# Shaping an antibody against a RelE/ParE family toxin

This site asks one binder to handle very different kinds of surface. The target, a bacterial RelE/ParE family toxin from a type II toxin-antitoxin system, presents helices on which greasy side chains lie among charged ones, a short strand, and loops at both ends of the chain that carry arginines.

Target sequence: MRYSFHPEARLEFTEATMYYVEKSPSLGAAFYSEMEDAIKKIVENPELYRIIDEDVRRCLTKRFPYAVLYTIEDNYILLLAIMHCSRKPSYWKHRITPRSSSRTTHTPSSPR

Starting antibody Fv, heavy and light variable domains: VH: QVQLVQSGAEVKKPGASVKVSCKASGYSFSLHFIHWVRQAPGQGLEWMGWILPIFGKTNYTQMFQGRVTMTRDTSISTAYMEVSRLRSDDTAVYYCARSNRIPARHPTLVVWGKGTTVTVSS VL: QSALTQPPSASGSPGQSVTISCTGTSSRKGRYYEDSWYQQHPGKAPKLMIYEDLILHSGVPDRFSGSKSGNTASLTVSGLQAEDEADYYCSSHASSNNTVFGGGTKLTVL

A model of the two together, with the target as the first chain:
């Protein structure tokens, strides 16, 4: 199944990765690998994780204080947040507005 | 502007190794995947694998497992691809191409090097 | 890399339209909307034309277009010009960030 990042989730992923890289390259690599594994599990079994709020589901990472929040859209998965577990539980809710077109937020890695 | 500048043509004998360089400029080298793609004379494009420079993480197509090594030097924004135990059917043009930044996505190979011709002759 | 099938050749006269197909082999993964198209002139590196099946890369003339139906992606060149004579490759992903190419199509402008 295809997936796409909400723009703010992409930023969160990058910022979290760089945070751990600054502590050590090996810790950054471990975080990155664990996040990739979480996304792979979501894509392979989108309904495995329970709905926590409306249509939003949550996959917790094992070794890092982060969760992947996502929704299942018609024919793809929207990754809404790469959430540090200390964040306010509802800080991401503006990301699920109906005016956000799932197909138009589906942007490839920029040609940049 | 984003550029990938590759090393010059190489002539090798069977059993030798070749190491091709790909120097990047105009973007944040560490955060974007570099792919390697080869093309034998008169043939199509063949994907070999990628490297993610910030971690040195690699992934190779099964055909090249055990014979290819992709590395980088982030201090000079340069990626390297080495093929060992060369055979005559390794004669090809070898391209580097930049794709997505992290996080991983389906690859779009936007910027390509001009290619490095490697000839393996007995 | 035999997961994507393209016709080995295609041709058209100047001003006509030509469509090049790219068919994935059976699995649901071969039907992703993340197919790309590359143009390659002789002796030159490939150039990205279309990504995500439908999106024209910056600087590519709008007479190039992409579409997808089922497990078949298509590249259409309208208003065919002599400079469009080249090899065309489709690509798709095999897994996260991995790629596979079609066998290529030689487009001849008559």
């Amino acid at each position: 199944m295809r997936y796409s990042f909400h723009p703010e989730a992409r930023l969160e992923f990058t910022e979290a990765t760089m945070y751990y890289v600054e502590k050590s390259p090996s810790l950054g690599a471990a975080f990155y690998s664990e996040m990739e594994d979480a996304i792979k599990k979501i894509v392979e079994n989108p309904e495995l994780y329970r709905i926590i709020d409306e249509d939003v589901r949550r996959c917790l990472t094992k070794r890092f204080p982060y969760a992947v929040l996502y929704t299942i859209e018609d024919n793809y998965i929207l990754l809404l947040a790469i959430m540090h577990c200390s964040r306010k539980p509802s800080y991401w809710k503006h990301r699920i507005t109906p005016r956000s077109s799932s197909r138009t937020t589906h942007t490839p890695s920029s040609p940049r | 502007q984003v550029q990938l500048v590759q090393s010059g043509a190489e002539v090798k004998k069977p059993g030798a190794s070749v190491k091709v360089s790909c120097k990047a400029s105009g973007y944040s080298f560490s955060l974007h995947f570099i792919h390697w793609v080869r093309q034998a004379p008169g043939q199509g494009l063949e994907w070999m694998g990628w490297i993610l420079p910030i971690f040195g993480k690699t992934n190779y197509t099964q055909m090249f497992q055990g014979r290819v090594t992709m590395t980088r030097d982030t201090s000079i924004s340069t990626a390297y691809m080495e093929v060992s135990r060369l055979r005559s059917d390794d004669t090809a043009v070898y391209y580097c191409a930049r794709s997505n930044r992290i996080p991983a996505r389906h690859p779009t190979l936007v910027v390509w090097g001009k290619g490095t011709t490697v000839t393996v002759s007995s | 890399q035999s997961a994507l099938t393209q016709p080995p050749s295609a041709s058209g006269s100047p001003g006509q339209s030509v469509t090049i197909s790219c068919t994935g082999t059976s699995s649901r993964k071969g039907r992703y909307y993340e197919d790309s198209w590359y143009q390659q002139h002789p002796g030159k590196a490939p150039k990205l034309m279309i990504y995500e099946d439908l999106i024209l890369h910056s600087g590519v003339p709008d007479r190039f277009s992409g579409s997808k139906s089922g497990n078949t992606a298509s590249l259409t060149v309208s208003g065919l010009q002599a400079e469009d004579e080249a090899d065309y490759y489709c690509s798709s992903h095999a897994s996260s960030n991995n790629t596979v190419f079609g066998g290529g199509t030689k487009l001849t402008v008559l």

All structures and outcomes here come from a structural model, so they are plausible predictions that no experiment has checked. Antibody residues are labelled heavy or light and numbered sequentially along each chain. Each trial makes one or more swaps in the template, the best design up to that point.

## The loops facing the target's N-terminal region

Trial 1 swaps R to S at position 105 of the heavy chain and Y to D at position 32 of the light chain. Together they are expected to enhance affinity greatly, and this design becomes the template.

Heavy R105, in CDR-H3, holds its positive charge close to target R10, whereas the small, neutral serine just grazes target Y3. In CDR-L1, light Y32 lies against target M1 and R2 and hydrogen bonds to the M1 backbone; aspartate keeps only a faint contact with R2. Elsewhere, heavy K57 gains a salt bridge to target E36. Relief of charge repulsion is a reasonable explanation, but the trial cannot divide the credit between the swaps.

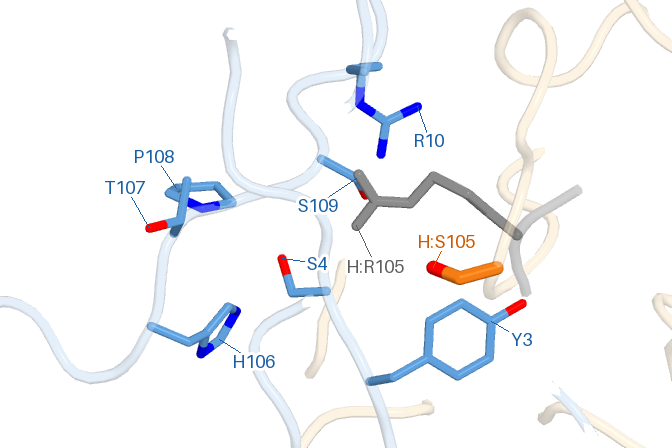
Heavy R to S at position 105, with the old side chain in gray, the new one in orange, and target residues including Y3 and R10 in blue. Each close-up shows one of several predicted models, with close polar atoms joined by dashes; the text goes by what most predictions agree on, which may be fewer bonds.

## The heavy chain along the helices

Trial 2 swaps L to R at position 31 of the heavy chain, and the variant scores far below the template. This CDR-H1 leucine only brushes target T14 and M18, yet with arginine the model cannot place the antibody reliably. A long, charged side chain may be unwelcome beside the methionine, although such slight contacts hardly explain so large a loss.

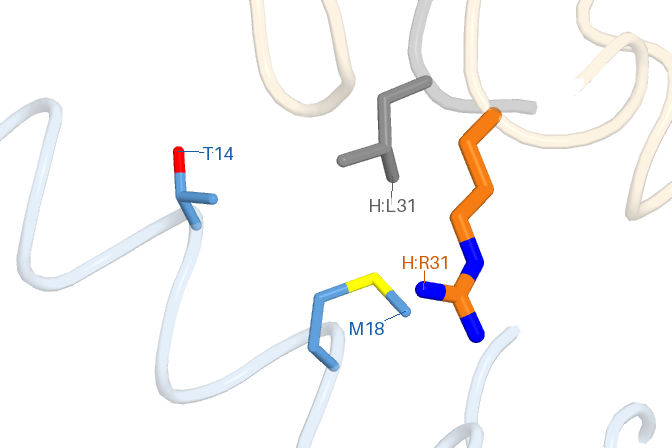
Heavy L to R at position 31, beside target T14 and M18.

In trial 3, F to Y at position 55 of the heavy chain is predicted to be severely damaging. The phenylalanine, in CDR-H2, nestles among target T17, V21, G28, A29 and Y32, a mostly nonpolar patch where the small glycine and alanine leave room for a ring. The tyrosine variant has no dependable bound structure. Its only addition is a hydroxyl, which probably lacks space or a hydrogen-bonding partner here.

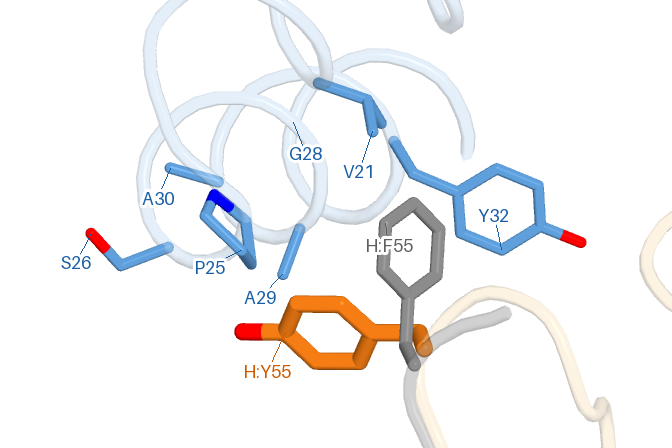
Heavy F to Y at position 55, laid onto the earlier design's pose near target V21, G28, A29 and Y32.

Trial 4 combines two heavy swaps, F to M at position 55 and N to T at position 100. The result is expected to be a much weaker binder. Heavy N100, in CDR-H3, has no lasting contact with the target, and the variant's placement is too uncertain to show new ones. Flexible methionine may fill the helical patch less well than a flat ring, though the swap at position 100 could also contribute.

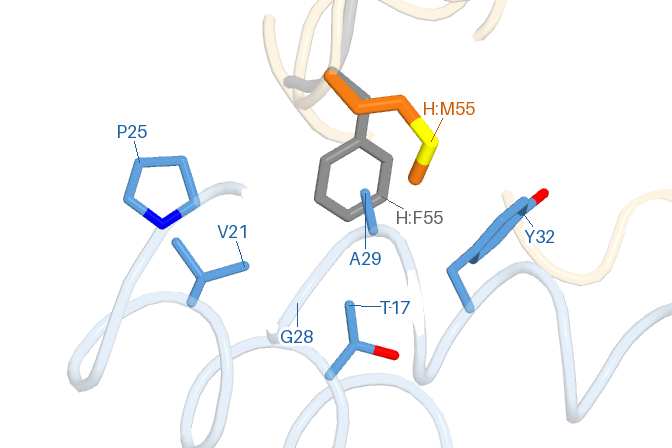
Heavy F to M at position 55, laid onto the earlier design's pose among target T17, V21, A29 and Y32.

With R to Y at position 101 of the heavy chain, in trial 5, the modelled interaction gets much weaker. In the template, this CDR-H3 arginine makes only glancing contact with target R10, T14 and R112. Tyrosine yields no trustworthy arrangement of the complex, so the cause remains unclear. Removing a positive charge near target arginines evidently does not guarantee a predicted gain, and the template from trial 1 stays.

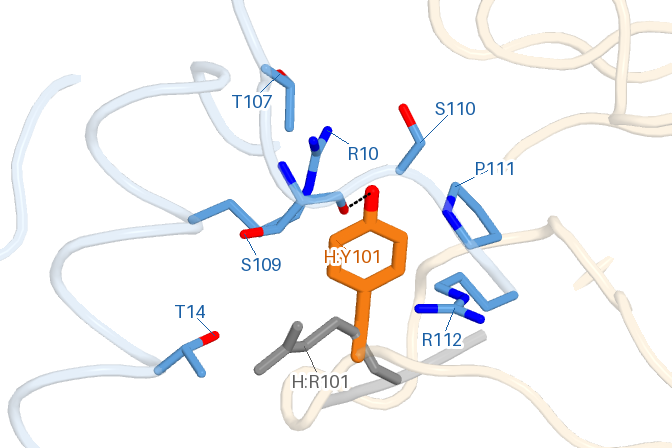
Heavy R to Y at position 101, with target R10, T14 and R112.

## The light chain at the C-terminal tail

Trial 6 swaps E to D at position 52 of the light chain, which is expected to reduce affinity. From CDR-L2, the glutamate hydrogen bonds to target H106 and to both the side chain and backbone of target S109. Aspartate merely skims target P108. Since the charge is unchanged, the likely issue is reach: a side chain shorter by one methylene cannot put its carboxylate in the same place.

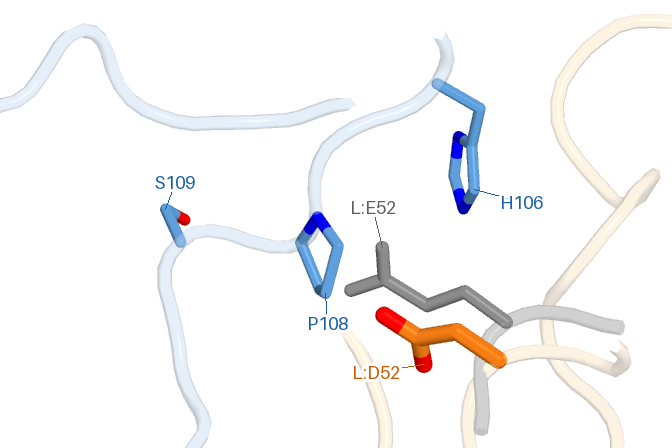
Light E to D at position 52, with target H106, P108 and S109.

## Around target Y32 and the strand

Trial 7 makes the swap F to W at position 33 of the heavy chain and scores below the template. The CDR-H1 phenylalanine hardly reaches target Y32, while the larger tryptophan rests against it. Heavy I54 also gains contact with target V21. However, heavy L52 loses its own packing against Y32, and the salt bridge from heavy K57 to target E36 disappears. The bigger ring seems to win its contact at its neighbours' expense.

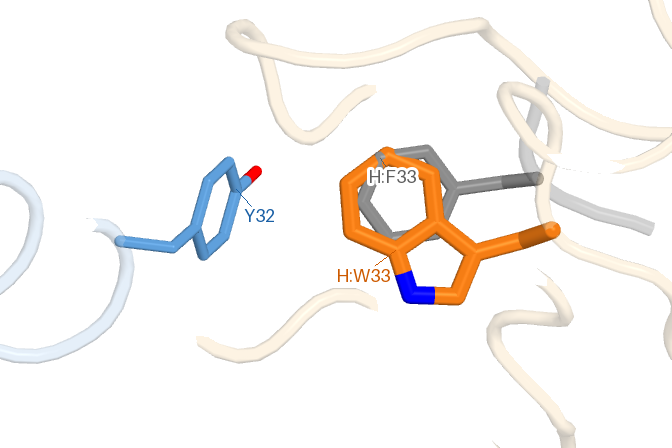
Heavy F to W at position 33, next to target Y32.

In trial 8, S to K at position 105 of the heavy chain is predicted to be damaging. Lysine actually touches more than serine does, lying against target Y3 and hydrogen bonding to its backbone, but heavy F55 loses contact with target T17. Both arginine and lysine appear here in designs that score below the serine template, suggesting that a long, positive side chain suits this spot near target R10 poorly.

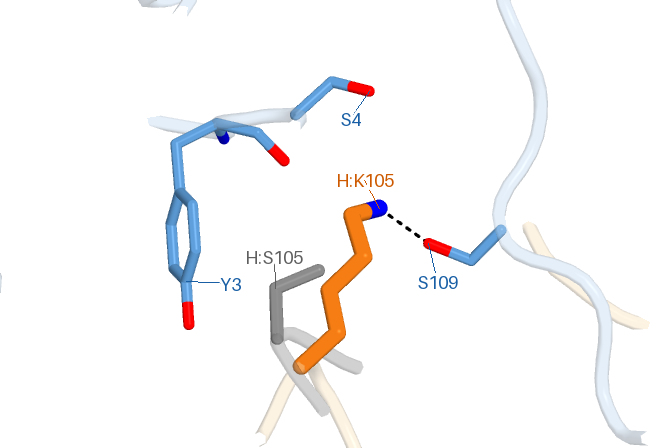
Heavy S to K at position 105, with target Y3, S4 and S109.

## The light chain loops and the helical rim

Trial 9 swaps N to L at position 97 of the light chain. The variant is expected to be a stronger binder and becomes the template. Neither residue at this CDR-L3 position keeps a steady contact with the target. The gains appear in CDR-H3, where the backbone of heavy I102 now hydrogen bonds to target T14, and heavy S105 to the backbone of target Y3. Leucine may help settle that loop, but the contacts do not show how.

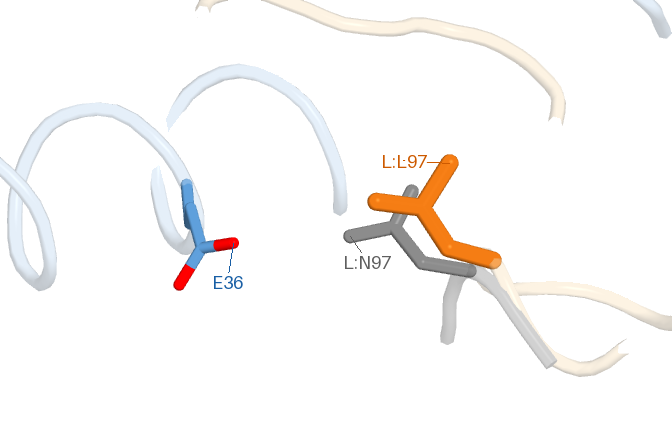
Light N to L at position 97, with target E36.

Trial 10 pairs L to R at position 31 with I to V at position 54, both in the heavy chain, and the modelled interaction gets far weaker. In the template, heavy L31 lightly touches target T14 and M18, and heavy I54, in CDR-H2, leans on M18. No reliable complex emerges for the variant. The arginine alone is enough for a large predicted loss in trial 2, so the valine's own effect cannot be judged.

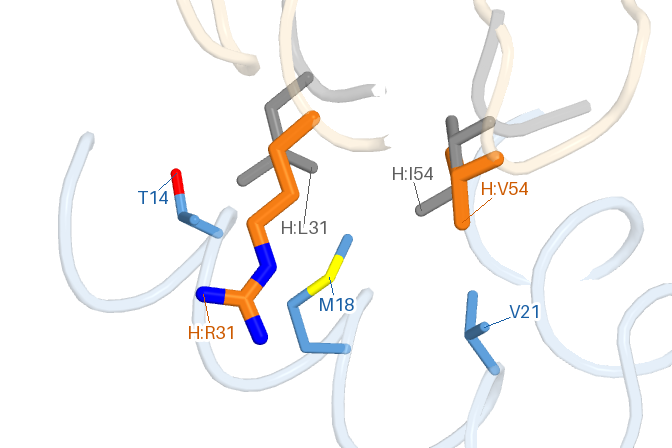
Heavy I to V at position 54 and L to R at position 31, with target T14, M18 and V21.

In trial 11, E to F at position 34 of the light chain is predicted to be advantageous, and the swap joins the template. The CDR-L1 glutamate forms a salt bridge with target R2 in the starting design, but by this stage it only lies against that residue. Phenylalanine contacts both target R2 and H106, plausibly because an aromatic face suits their flat side-chain groups. The backbone of light Y33 also gains a hydrogen bond to R2. These gains appear to outweigh the new proximity of positive light K68 to the same arginine.

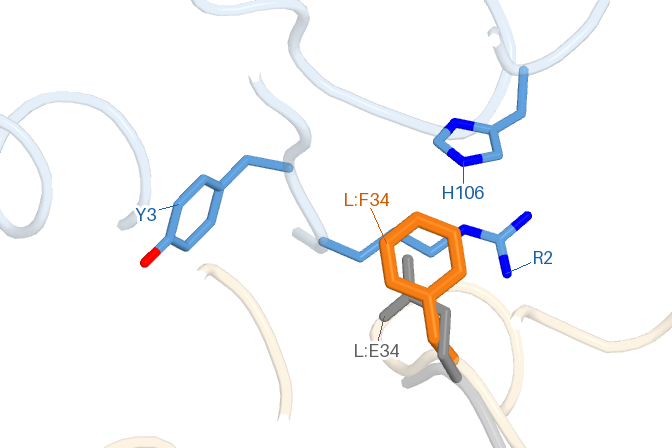
Light E to F at position 34, with target R2, Y3 and H106.

## The middle of CDR-H3

Trial 12 swaps A to G at position 104 of the heavy chain and is expected to reduce affinity sharply. Glycine keeps alanine's backbone hydrogen bond to target Y3, and heavy I102 gains contact with target T17, but heavy S105 loses its bond to the Y3 backbone. Those changes look modest for such a loss. Glycine allows more backbone conformations, so the loop may be harder to hold in its bound shape.

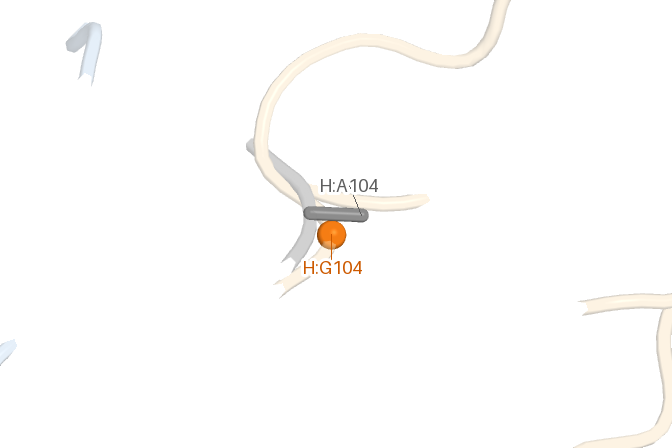
Heavy A to G at position 104, with no target residue close enough to be drawn.

Trial 13, I to P at position 102 of the heavy chain, scores far below the template. Isoleucine sits against target Y32 and hydrogen bonds through its backbone to target T14. Proline, which has no backbone NH and restricts the loop's shape, only grazes target R10, T14 and Y32.

Heavy L31, I54 and R101 gain packing against target M18, V21 and R10, respectively. Meanwhile, light F34 loses target H106, and light E52 loses hydrogen bonds to target H106 and S109. The pattern suggests that a local backbone change shifts how the whole antibody sits.

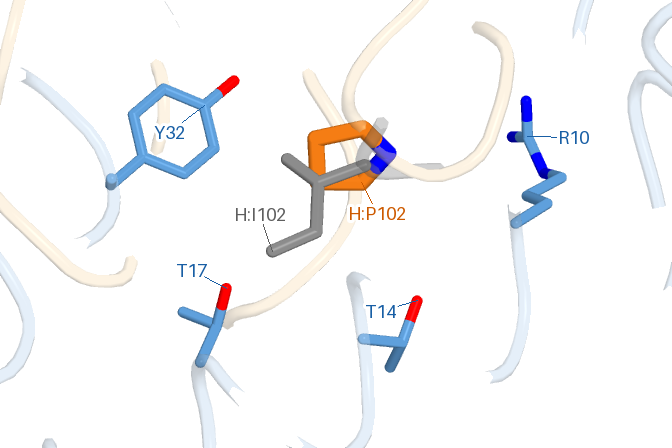
Heavy I to P at position 102, with target R10, T14, T17 and Y32.

Trial 14 joins S to L at position 30 with A to G at position 104, both in the heavy chain. This design is expected to be a much weaker binder. Neither serine nor leucine at position 30, in CDR-H1, engages the target steadily. Glycine now loses the backbone bond to target Y3 and only brushes Y3 and Y32. Heavy S105 again loses its Y3 bond, although heavy I54 and I102 pick up target V21 and T17. Given trial 12, glycine is the likely cause.

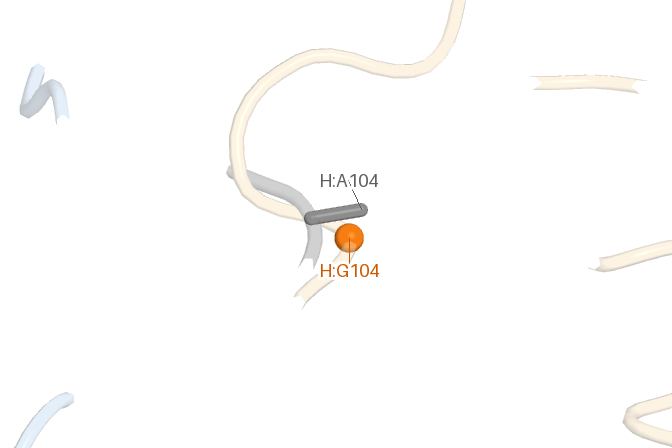
Heavy A to G at position 104 in trial 14, where no target residue lies near enough to be shown.

## The whole interface

The best design is the template from trial 11, which scores far above the start and has a confidently modelled interface. It carries heavy R to S at position 105, and light Y to D at position 32, E to F at position 34 and N to L at position 97.

Final sequence: VH: QVQLVQSGAEVKKPGASVKVSCKASGYSFSLHFIHWVRQAPGQGLEWMGWILPIFGKTNYTQMFQGRVTMTRDTSISTAYMEVSRLRSDDTAVYYCARSNRIPASHPTLVVWGKGTTVTVSS VL: QSALTQPPSASGSPGQSVTISCTGTSSRKGRDYFDSWYQQHPGKAPKLMIYEDLILHSGVPDRFSGSKSGNTASLTVSGLQAEDEADYYCSSHASSLNTVFGGGTKLTVL

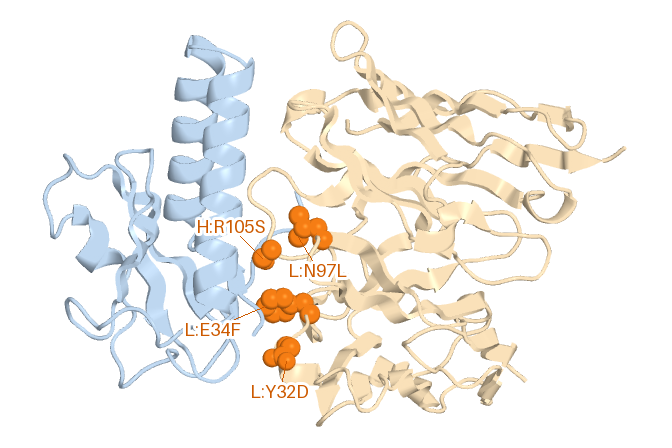
The final complex, with the target in pale blue, the antibody in pale orange, and side chains that differ from the start as orange spheres.

On the helices, the predictions favor nonpolar side chains that fit closely: phenylalanine at heavy 55, supported by heavy L52 and I54, with heavy K57 pairing with target E36. In CDR-H3, they favor heavy I102, P103 and A104, whose backbones bond to target T14, R10 and Y3, followed by a small, neutral serine at heavy 105. At the target's ends, they favor an aromatic ring at light 34 against R2 and H106, and the full reach of glutamate at light 52 toward H106 and S109. Leucine at light 97 appears to help indirectly.

The predictions argue against long, positive side chains at heavy 31 and 105, tyrosine at heavy 55 or 101, probably methionine at heavy 55, and tryptophan at heavy 33. They also strongly disfavor proline at heavy 102 and glycine at heavy 104, where the loop's backbone itself forms part of the binding surface.